# Reading the interface between a minibinder and a TetR-like domain

The starting design is a 94-residue minibinder that lays two helices against a tetracyclin repressor-like C-terminal domain-containing protein from Streptomyces.

Target: MLGLVESTIAEALERAKASGELTADKDPVELARLFTTFIQGLRVMGAAQAGRKFLESAITAVMRTLD

Starting design: EEEEEEEEEEEEDDEEEEIIALIYLIVIELEPKFVAELRRANRAARSGGGGGTSPLKLLIKSLKKLAKKYMDVIEEVKKIRKKKKKKKKKKKKK

A model of the two together, with the target as the first chain:
Amino acid sequence: MLGLVESTIAEALERAKASGELTADKDPVELARLFTTFIQGLRVMGAAQAGRKFLESAITAVMRTLD
Amino acid sequence: EEEEEEEEEEEEDDEEEEIIALIYLIVIELEPKFVAELRRANRAARSGGGGGTSPLKLLIKSLKKLAKKYMDVIEEVKKIRKKKKKKKKKKKKK
Repeated sequence: MLGLVESTIAEALERAKASGELTADKDPVELARLFTTFIQGLRVMGAAQAGRKFLESAITAVMRTLD
Repeated sequence: EEEEEEEEEEEEDDEEEEIIALIYLIVIELEPKFVAELRRANRAARSGGGGGTSPLKLLIKSLKKLAKKYMDVIEEVKKIRKKKKKKKKKKKKK
């Protein structure tokens, strides 16, 4: 499952890079690994009752890696 | 001189562990659905010739949707367990 999540995200990011939406300094595979890891962290921290504010802050930060 | 007074940790709530386990089970199904949705969006962007939806915007939307679903499921499970806990104990106490 994790490999599928990573490859699917990388595929979308490679298309975004080819279209010019993702800047040339971004590495699709590196970011896909980051997001795959992050998704697991959301699950773990959410289950540990980290709270909405905690999770929203983390989501905002990880999305900024695409800017 | 009593310096051994830390035995009051009796609010060991087994329901908290049960809630965490339920959240874990429910959230595990969301990842395969996320992958399936993103794969369909990737294929549609290729062949659809549709509206000019950007690949990056599609990915961001899917990730935010997944994260929102995680948060919504967690909050709903907590509300259901909290209601059951209150209902069960309230009569016994009073």

Binder helix 1 runs past target A47, R43, I9 and R15. A loop meets target E21, and helix 2 returns along a largely hydrophobic surface that includes target L13, F35, I39, I59 and L66.

All structures here are computed, and the outcomes are predictions drawn from them rather than measurements. Each candidate is compared with the parent sequence, the best design up to that point. Residues belong to the binder unless marked as the target's.

## Helix 2 and the loop before it

The outcome of I20->L/S54->T/L59->F is a predicted gain in binding. L20 still touches target A47, and T54 keeps the hydrogen bond to target E21 while adding packing against it. F59 retains target I9 but trades target A12 and L13 for F35. An aromatic ring plausibly fills this hydrophobic patch better, though the credit cannot be divided. This candidate becomes the parent sequence.

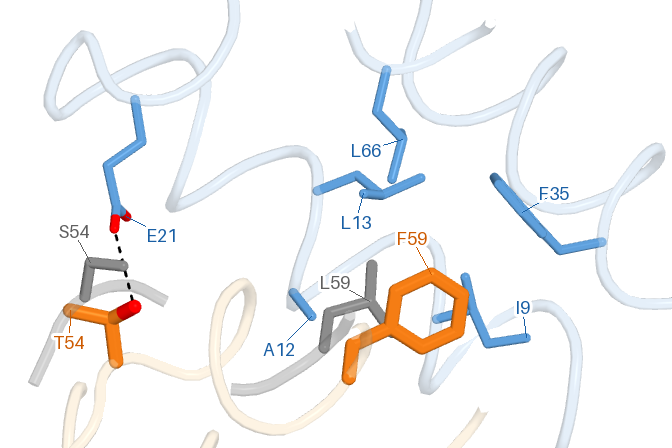
L59->F and S54->T near target I9, F35 and E21, with old side chains gray, new ones orange and target residues blue. Dashes in these pictures mark polar contacts in a single prediction; the text follows the consensus of the predictions, so the two can differ.

Predicted affinity for the P55->M/M71->V variant stays about the same. M55 adds target R15 and a backbone hydrogen bond to target E21, while the shorter V71 keeps target R52 and L55 but loses E56. A gain and a loss may cancel, and neither substitution is kept.

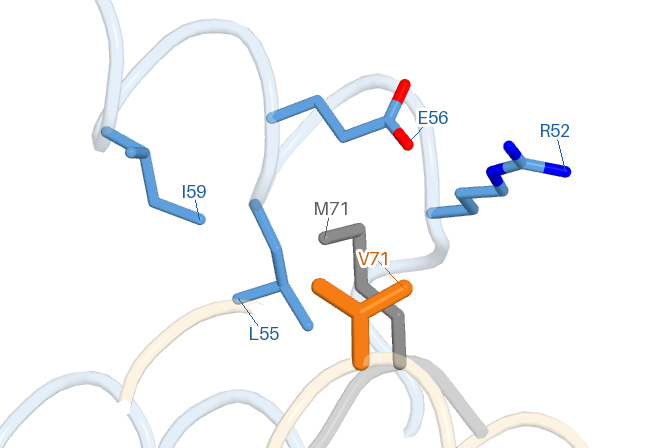
M71->V beside target R52, L55, E56 and I59.

Variant P55->M/A67->L/Y70->M, modeled against the target, shows a gain in affinity. M55 again reaches target R15. L67 extends to target F38, which alanine did not touch, and M70 adds target I39 to the tyrosine's partners, L42 and R43. Longer or more flexible nonpolar side chains appear to suit this surface, and all three enter the parent sequence.

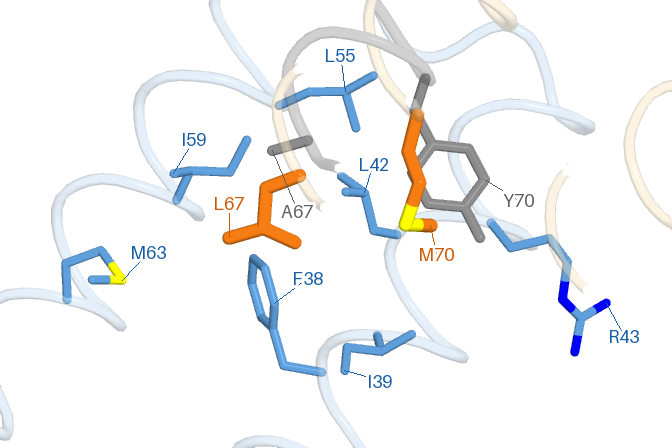
Y70->M and A67->L among target F38, I39, L42, R43 and I59.

The L56->H/I74->V variant's engagement with the target likely fades sharply. No reliable complex emerges, so only the parent's contacts can guide us. There, L56 nestles among target A16, E21, L22 and L66, and I74 touches target G46 and L55. A polar ring at the first site or a shorter side chain at the second could spoil the fit, and both are dropped.

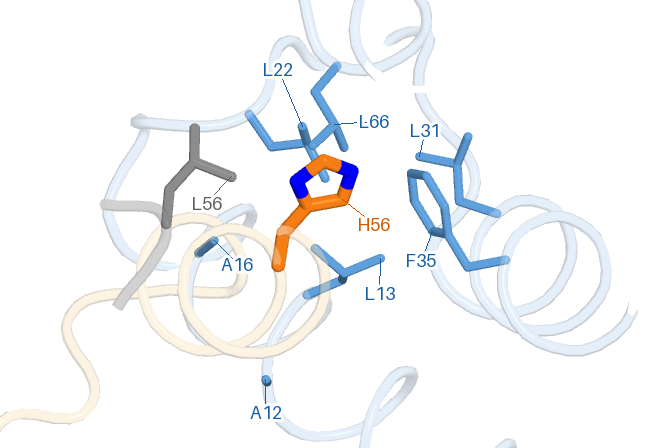
L56->H overlaid on the parent's pose, near target A16, L22 and L66.

## Contacts along both helices

The outcome of E15->A/P32->M/K64->L is a large predicted loss of binding, with no dependable placement on the target. In the parent sequence, which stands, E15 has no steady partner, P32 touches target M1 and K64 touches target M63. Such sparse contacts do not explain the loss.

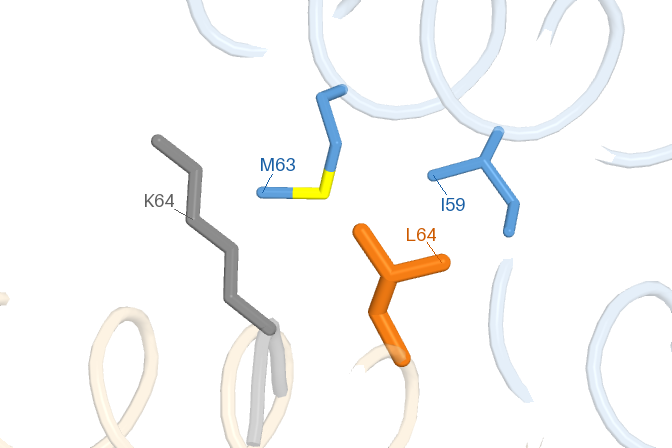
K64->L overlaid on the parent's pose, beside target I59 and M63.

Predicted affinity for the E31->S/R46->Q/F59->Y variant goes down steeply, and its position is uncertain. Serine is probably too short to preserve E31's hydrogen bond to target Q40, glutamine lacks the charge for R46's salt bridge to target E11, and tyrosine brings a hydroxyl into the nonpolar surroundings of F59. Any of these could be costly, and none is kept.

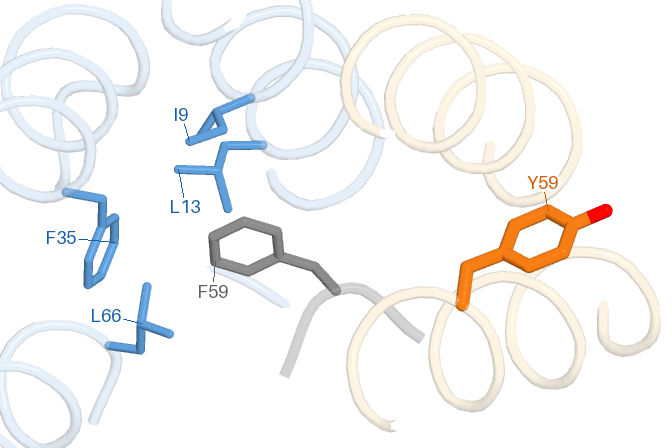
F59->Y overlaid on the parent's pose, among target I9, L13, F35 and L66.

Variant N42->I/K64->L/M71->V shows a large loss in computed affinity, without a credible docked structure. Isoleucine cannot make the side-chain hydrogen bond that N42 offers the backbone of target T8. V71 was tolerated earlier, which points toward N42->I or K64->L, although the background differs. The parent sequence stays.

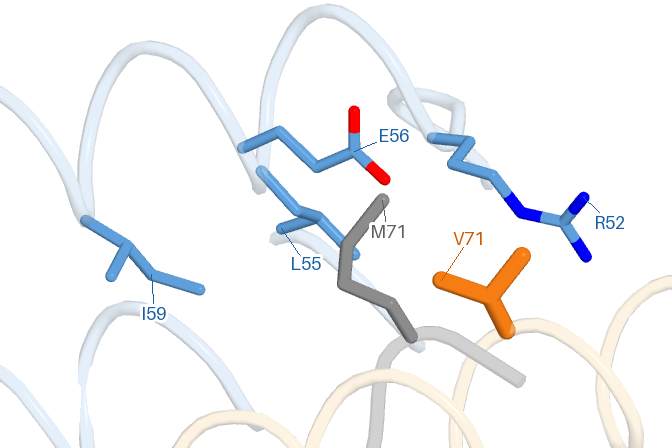
M71->V near target R52, L55, E56 and I59.

The L38->F/I74->L variant's engagement likely falls far below the parent's, and its placement is unresolved. L38 fits against target T8 and I9, where a ring may be too bulky. Leucine at 74 preserves size but changes branching beside target G46 and L55. Either could be a mismatch of shape, and the pair is discarded.

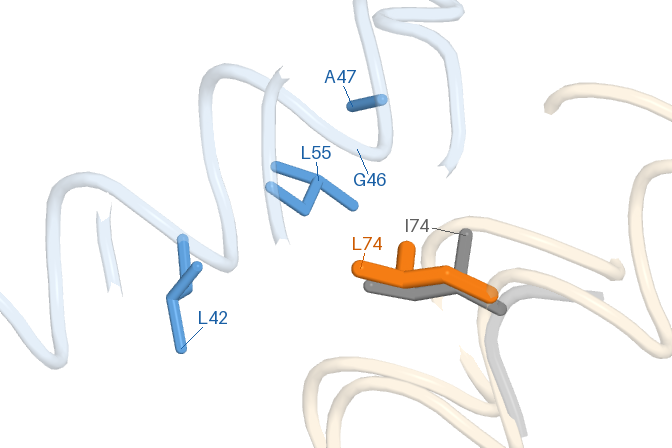
I74->L near target L42, G46, A47 and L55.

The outcome of E31->S/P32->I/I60->F is a severe predicted loss of binding, again with no trustworthy complex. P32 and I60 had touched target M1 and target M63 and L66, respectively. Both candidates carrying S31 have fared badly, which suggests, without isolating it, that the glutamate's contacts with target I39 and Q40 matter. Nothing carries forward.

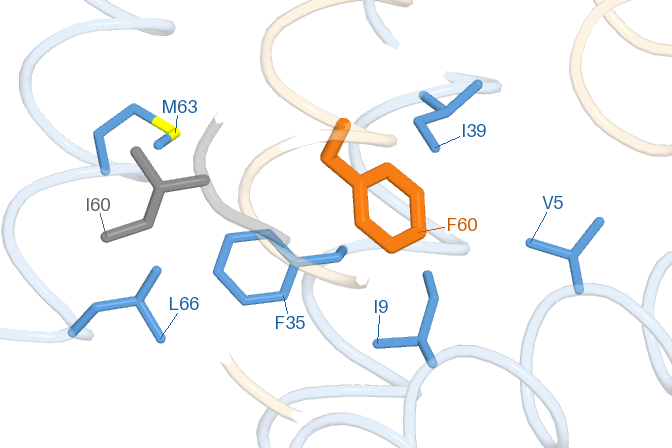
I60->F overlaid on the parent's pose, with target F35, I39, M63 and L66.

## Polar edges and their hydrophobic neighbors

Predicted affinity for the P32->M/I60->R variant goes up. M32 has no steady target contact in this model. R60 preserves the packing on target M63 and L66, and adds a hydrogen bond to the backbone of target L66 and a salt bridge to target D67. Arginine seems well matched, with a hydrocarbon stem for the hydrophobic patch and a charged tip for its acidic edge, though removing a helical proline may also help. This is the new parent sequence.

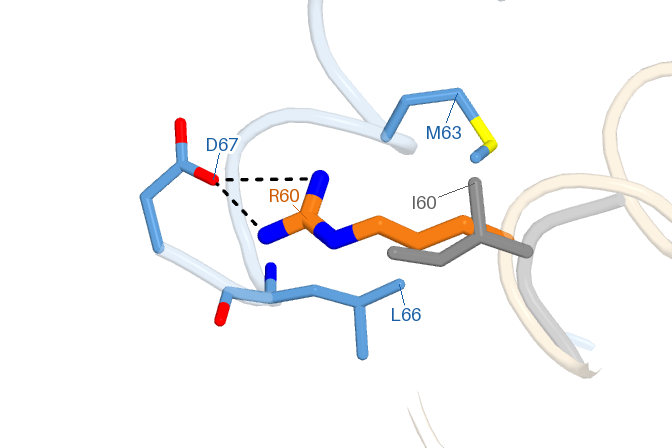
I60->R beside target M63, L66 and D67.

Variant A45->Q/M70->Y, modeled against the target, loses affinity. Q45 only grazes target R15, against which alanine packed, and Y70 keeps target I39 and L42 but loses R43. The salt bridge from D72 to target R52 also disappears. The larger side chains may seat the helices less well, so A45 and M70 remain.

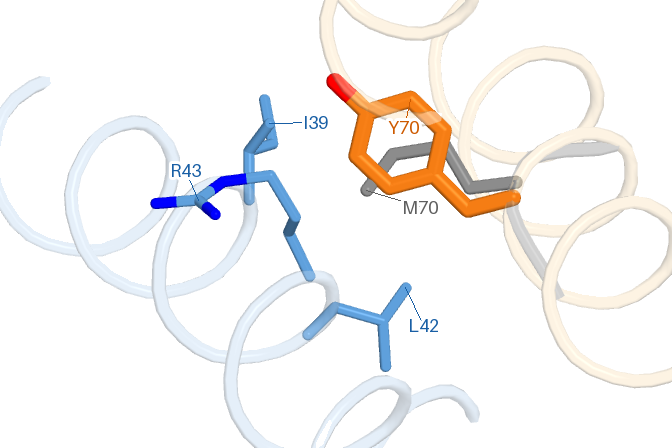
M70->Y near target I39, L42 and R43.

The L56->M/L67->D variant's engagement with the target likely weakens greatly. M56 reproduces the leucine's contacts, whereas D67 loses target F38 and L42 and lies against target L55 and I59. Neighboring M70 also loses target I39 and R43. Burying a carboxylate among nonpolar residues is the likelier cause, and the parent sequence is retained.

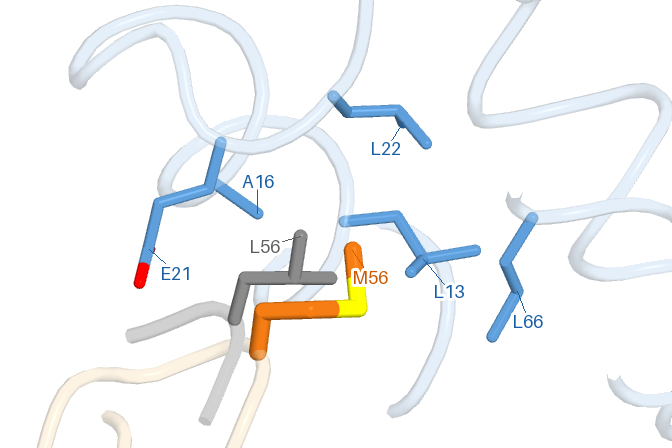
L56->M among target L13, A16, E21, L22 and L66.

The outcome of R46->K/K64->Y/E75->D is no real change in predicted binding. K46 gives up the salt bridge to target E11, but also draws away from the like-charged target R15. Y64 packs against target I59 and M63, and D75 preserves the salt bridge to target R52. The effects may be small or offsetting, and none is adopted.

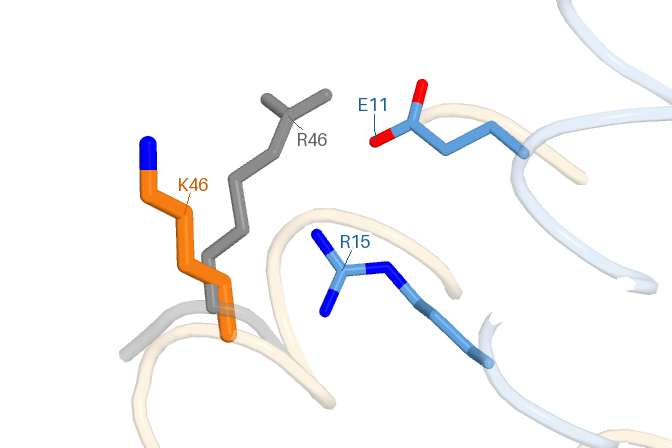
R46->K near target E11 and R15.

## The middle and far end of the interface

Predicted affinity for the I23->M/L63->Y/K78->R/R81->M variant rises. M23 shifts from target R43 to G46 while keeping A47. Y63 adds target I39 and hydrogen-bonds to the backbone of target F35. R78 moves its backbone hydrogen bonding from target G46 and A48 to Q49, and M81 packs on that same glutamine where arginine had no steady contact. Wider coverage of this target loop may contribute, but no substitution is isolated. All four join the parent sequence.

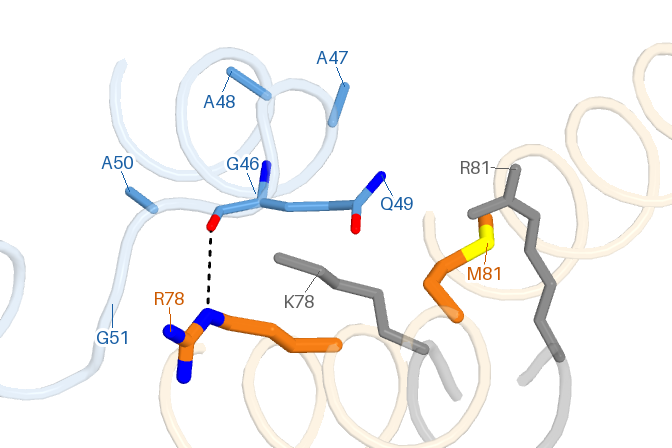
K78->R and R81->M along the target segment from G46 to G51.

Variant M23->H/F34->L/L38->M/R60->Y shows a loss in computed affinity. H23 exchanges target G46 and A47 for R43, while L34 still touches target I9. M38 keeps only target T8, losing I9 and A12, and Y60 loses target L66 and the salt bridge to target D67. Thinner packing and the missing charge pair both fit the result, and the parent sequence stands.

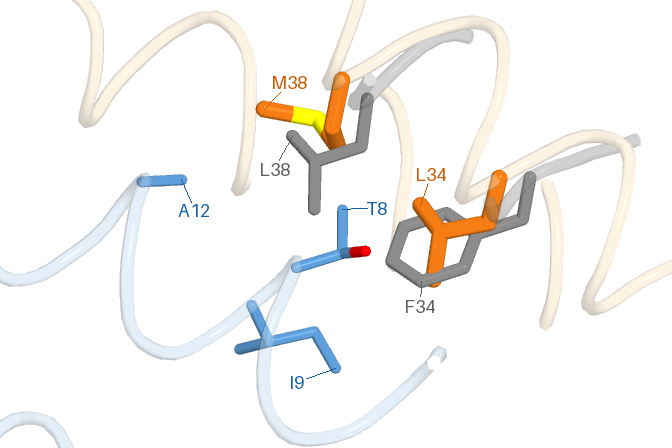
L38->M and F34->L facing target T8, I9 and A12.

The N42->Q/M55->W/R60->I/K64->V variant's engagement likely drops drastically, leaving no convincing pose. Glutamine may overshoot N42's hydrogen bond to target T8, tryptophan may crowd target A12, and I60 cannot pair with target D67. V64 shortens a side chain that touches target M63. The causes cannot be separated, and the set is discarded.

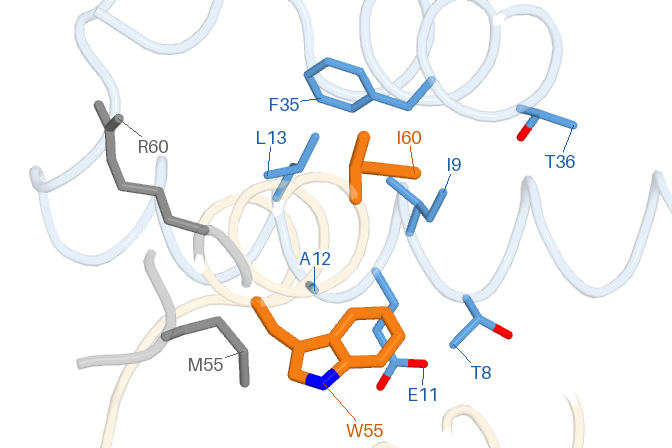
M55->W and R60->I overlaid on the parent's pose, with target I9, A12, L13 and F35.

## Around the target's central helix

The outcome of N42->R/Y63->L is a predicted loss of binding. R42 forms a salt bridge with target E11 but gives up target A12 and the hydrogen bond to the backbone of target T8. L63 loses target I39 and the hydrogen bond to target F35. A new salt bridge evidently need not repay what it displaces, and the parent sequence is unchanged.

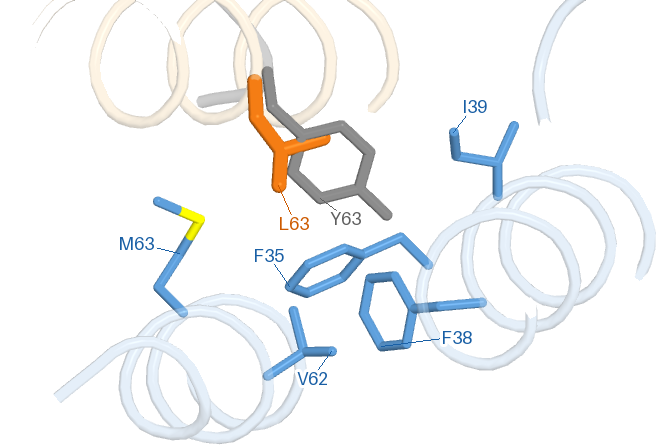
Y63->L among target F35, F38, I39, V62 and M63.

Predicted affinity for the Y63->L/K64->L/K92->Q variant stays about level. L63 loses the same contacts as before, L64 touches target M63 as lysine did, and position 92 has no steady partner. Unless these substitutions compensate for one another, tyrosine is dispensable and N42->R better explains the previous loss. Leucine at 64 is also tolerable here, despite appearing in two poor candidates. The parent sequence is kept.

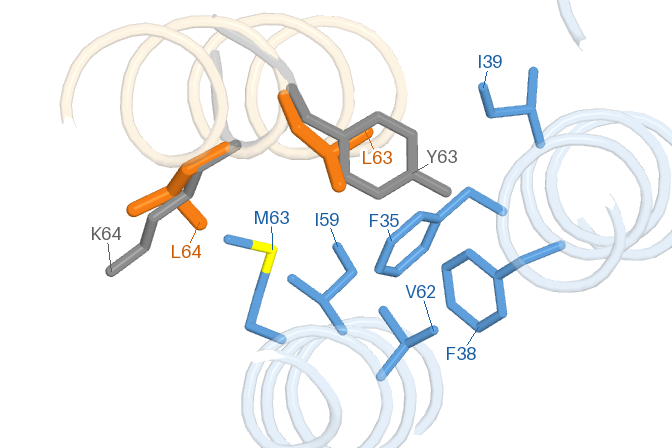
Y63->L and K64->L near target F35, I39, I59 and M63.

Variant R39->V/R46->W/L67->E/M71->K suffers a large loss in predicted affinity and cannot be placed reliably. Valine shortens the side chain that reached target L4 and T8, and tryptophan removes the charge paired with target E11. E67 puts an acid where leucine met target F38, L42 and I59, echoing the aspartate candidate, while K71 brings positive charge toward target R52. None is retained.

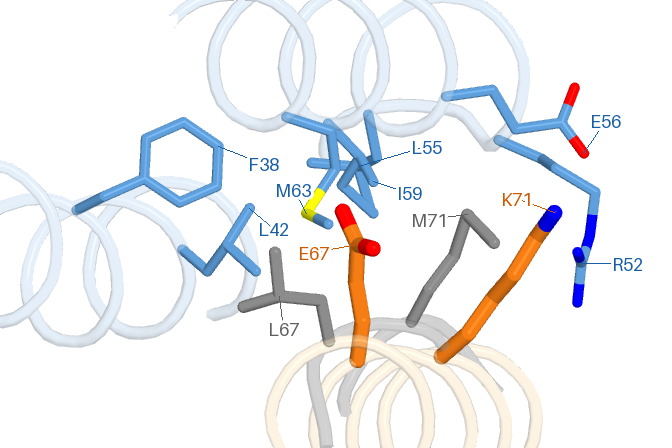
L67->E and M71->K overlaid on the parent's pose, near target F38, L42, R52 and I59.

## What the target asks of a binder

The best design overall is the parent sequence established by I23->M/L63->Y/K78->R/R81->M. Its modeled interface is confident, and it is predicted to bind far better than the starting design.

Final design: EEEEEEEEEEEEDDEEEEILALMYLIVIELEMKFVAELRRANRAARSGGGGGTTMLKLFRKSYKKLLKKMMDVIEEVRKIMKKKKKKKKKKKKK

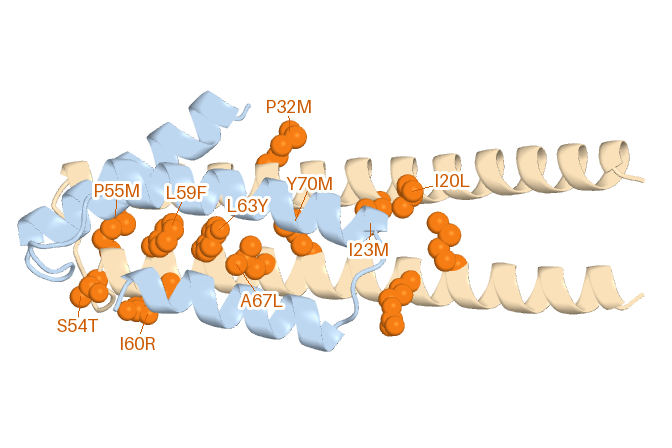
The final complex, with the target pale blue, the binder pale orange and side chains that differ from the start as orange spheres.

The predictions favor a hydrophobic face on helix 2, although every inference rests on grouped substitutions. F59 covers target I9, L13, F35 and L66, while L67 and M70 cover target F38, I39, L42 and I59. M55, L56, M71 and I74 extend this surface, and L38 supplies matching packing from helix 1. Position 63 appears to accept tyrosine or leucine, and position 64 can vary.

Around that face, the models favor polar side chains with specific partners: E31 for target Q40, N42 for the backbone of target T8, T54 for target E21 and R60 for target D67. R78 and M81 extend the interface to target Q49.

The predictions argue most clearly against an acid at 67 and against replacing N42. They also warrant caution about shortening E31, adding polar rings at 56 or 59, and altering the shape of L38 or I74.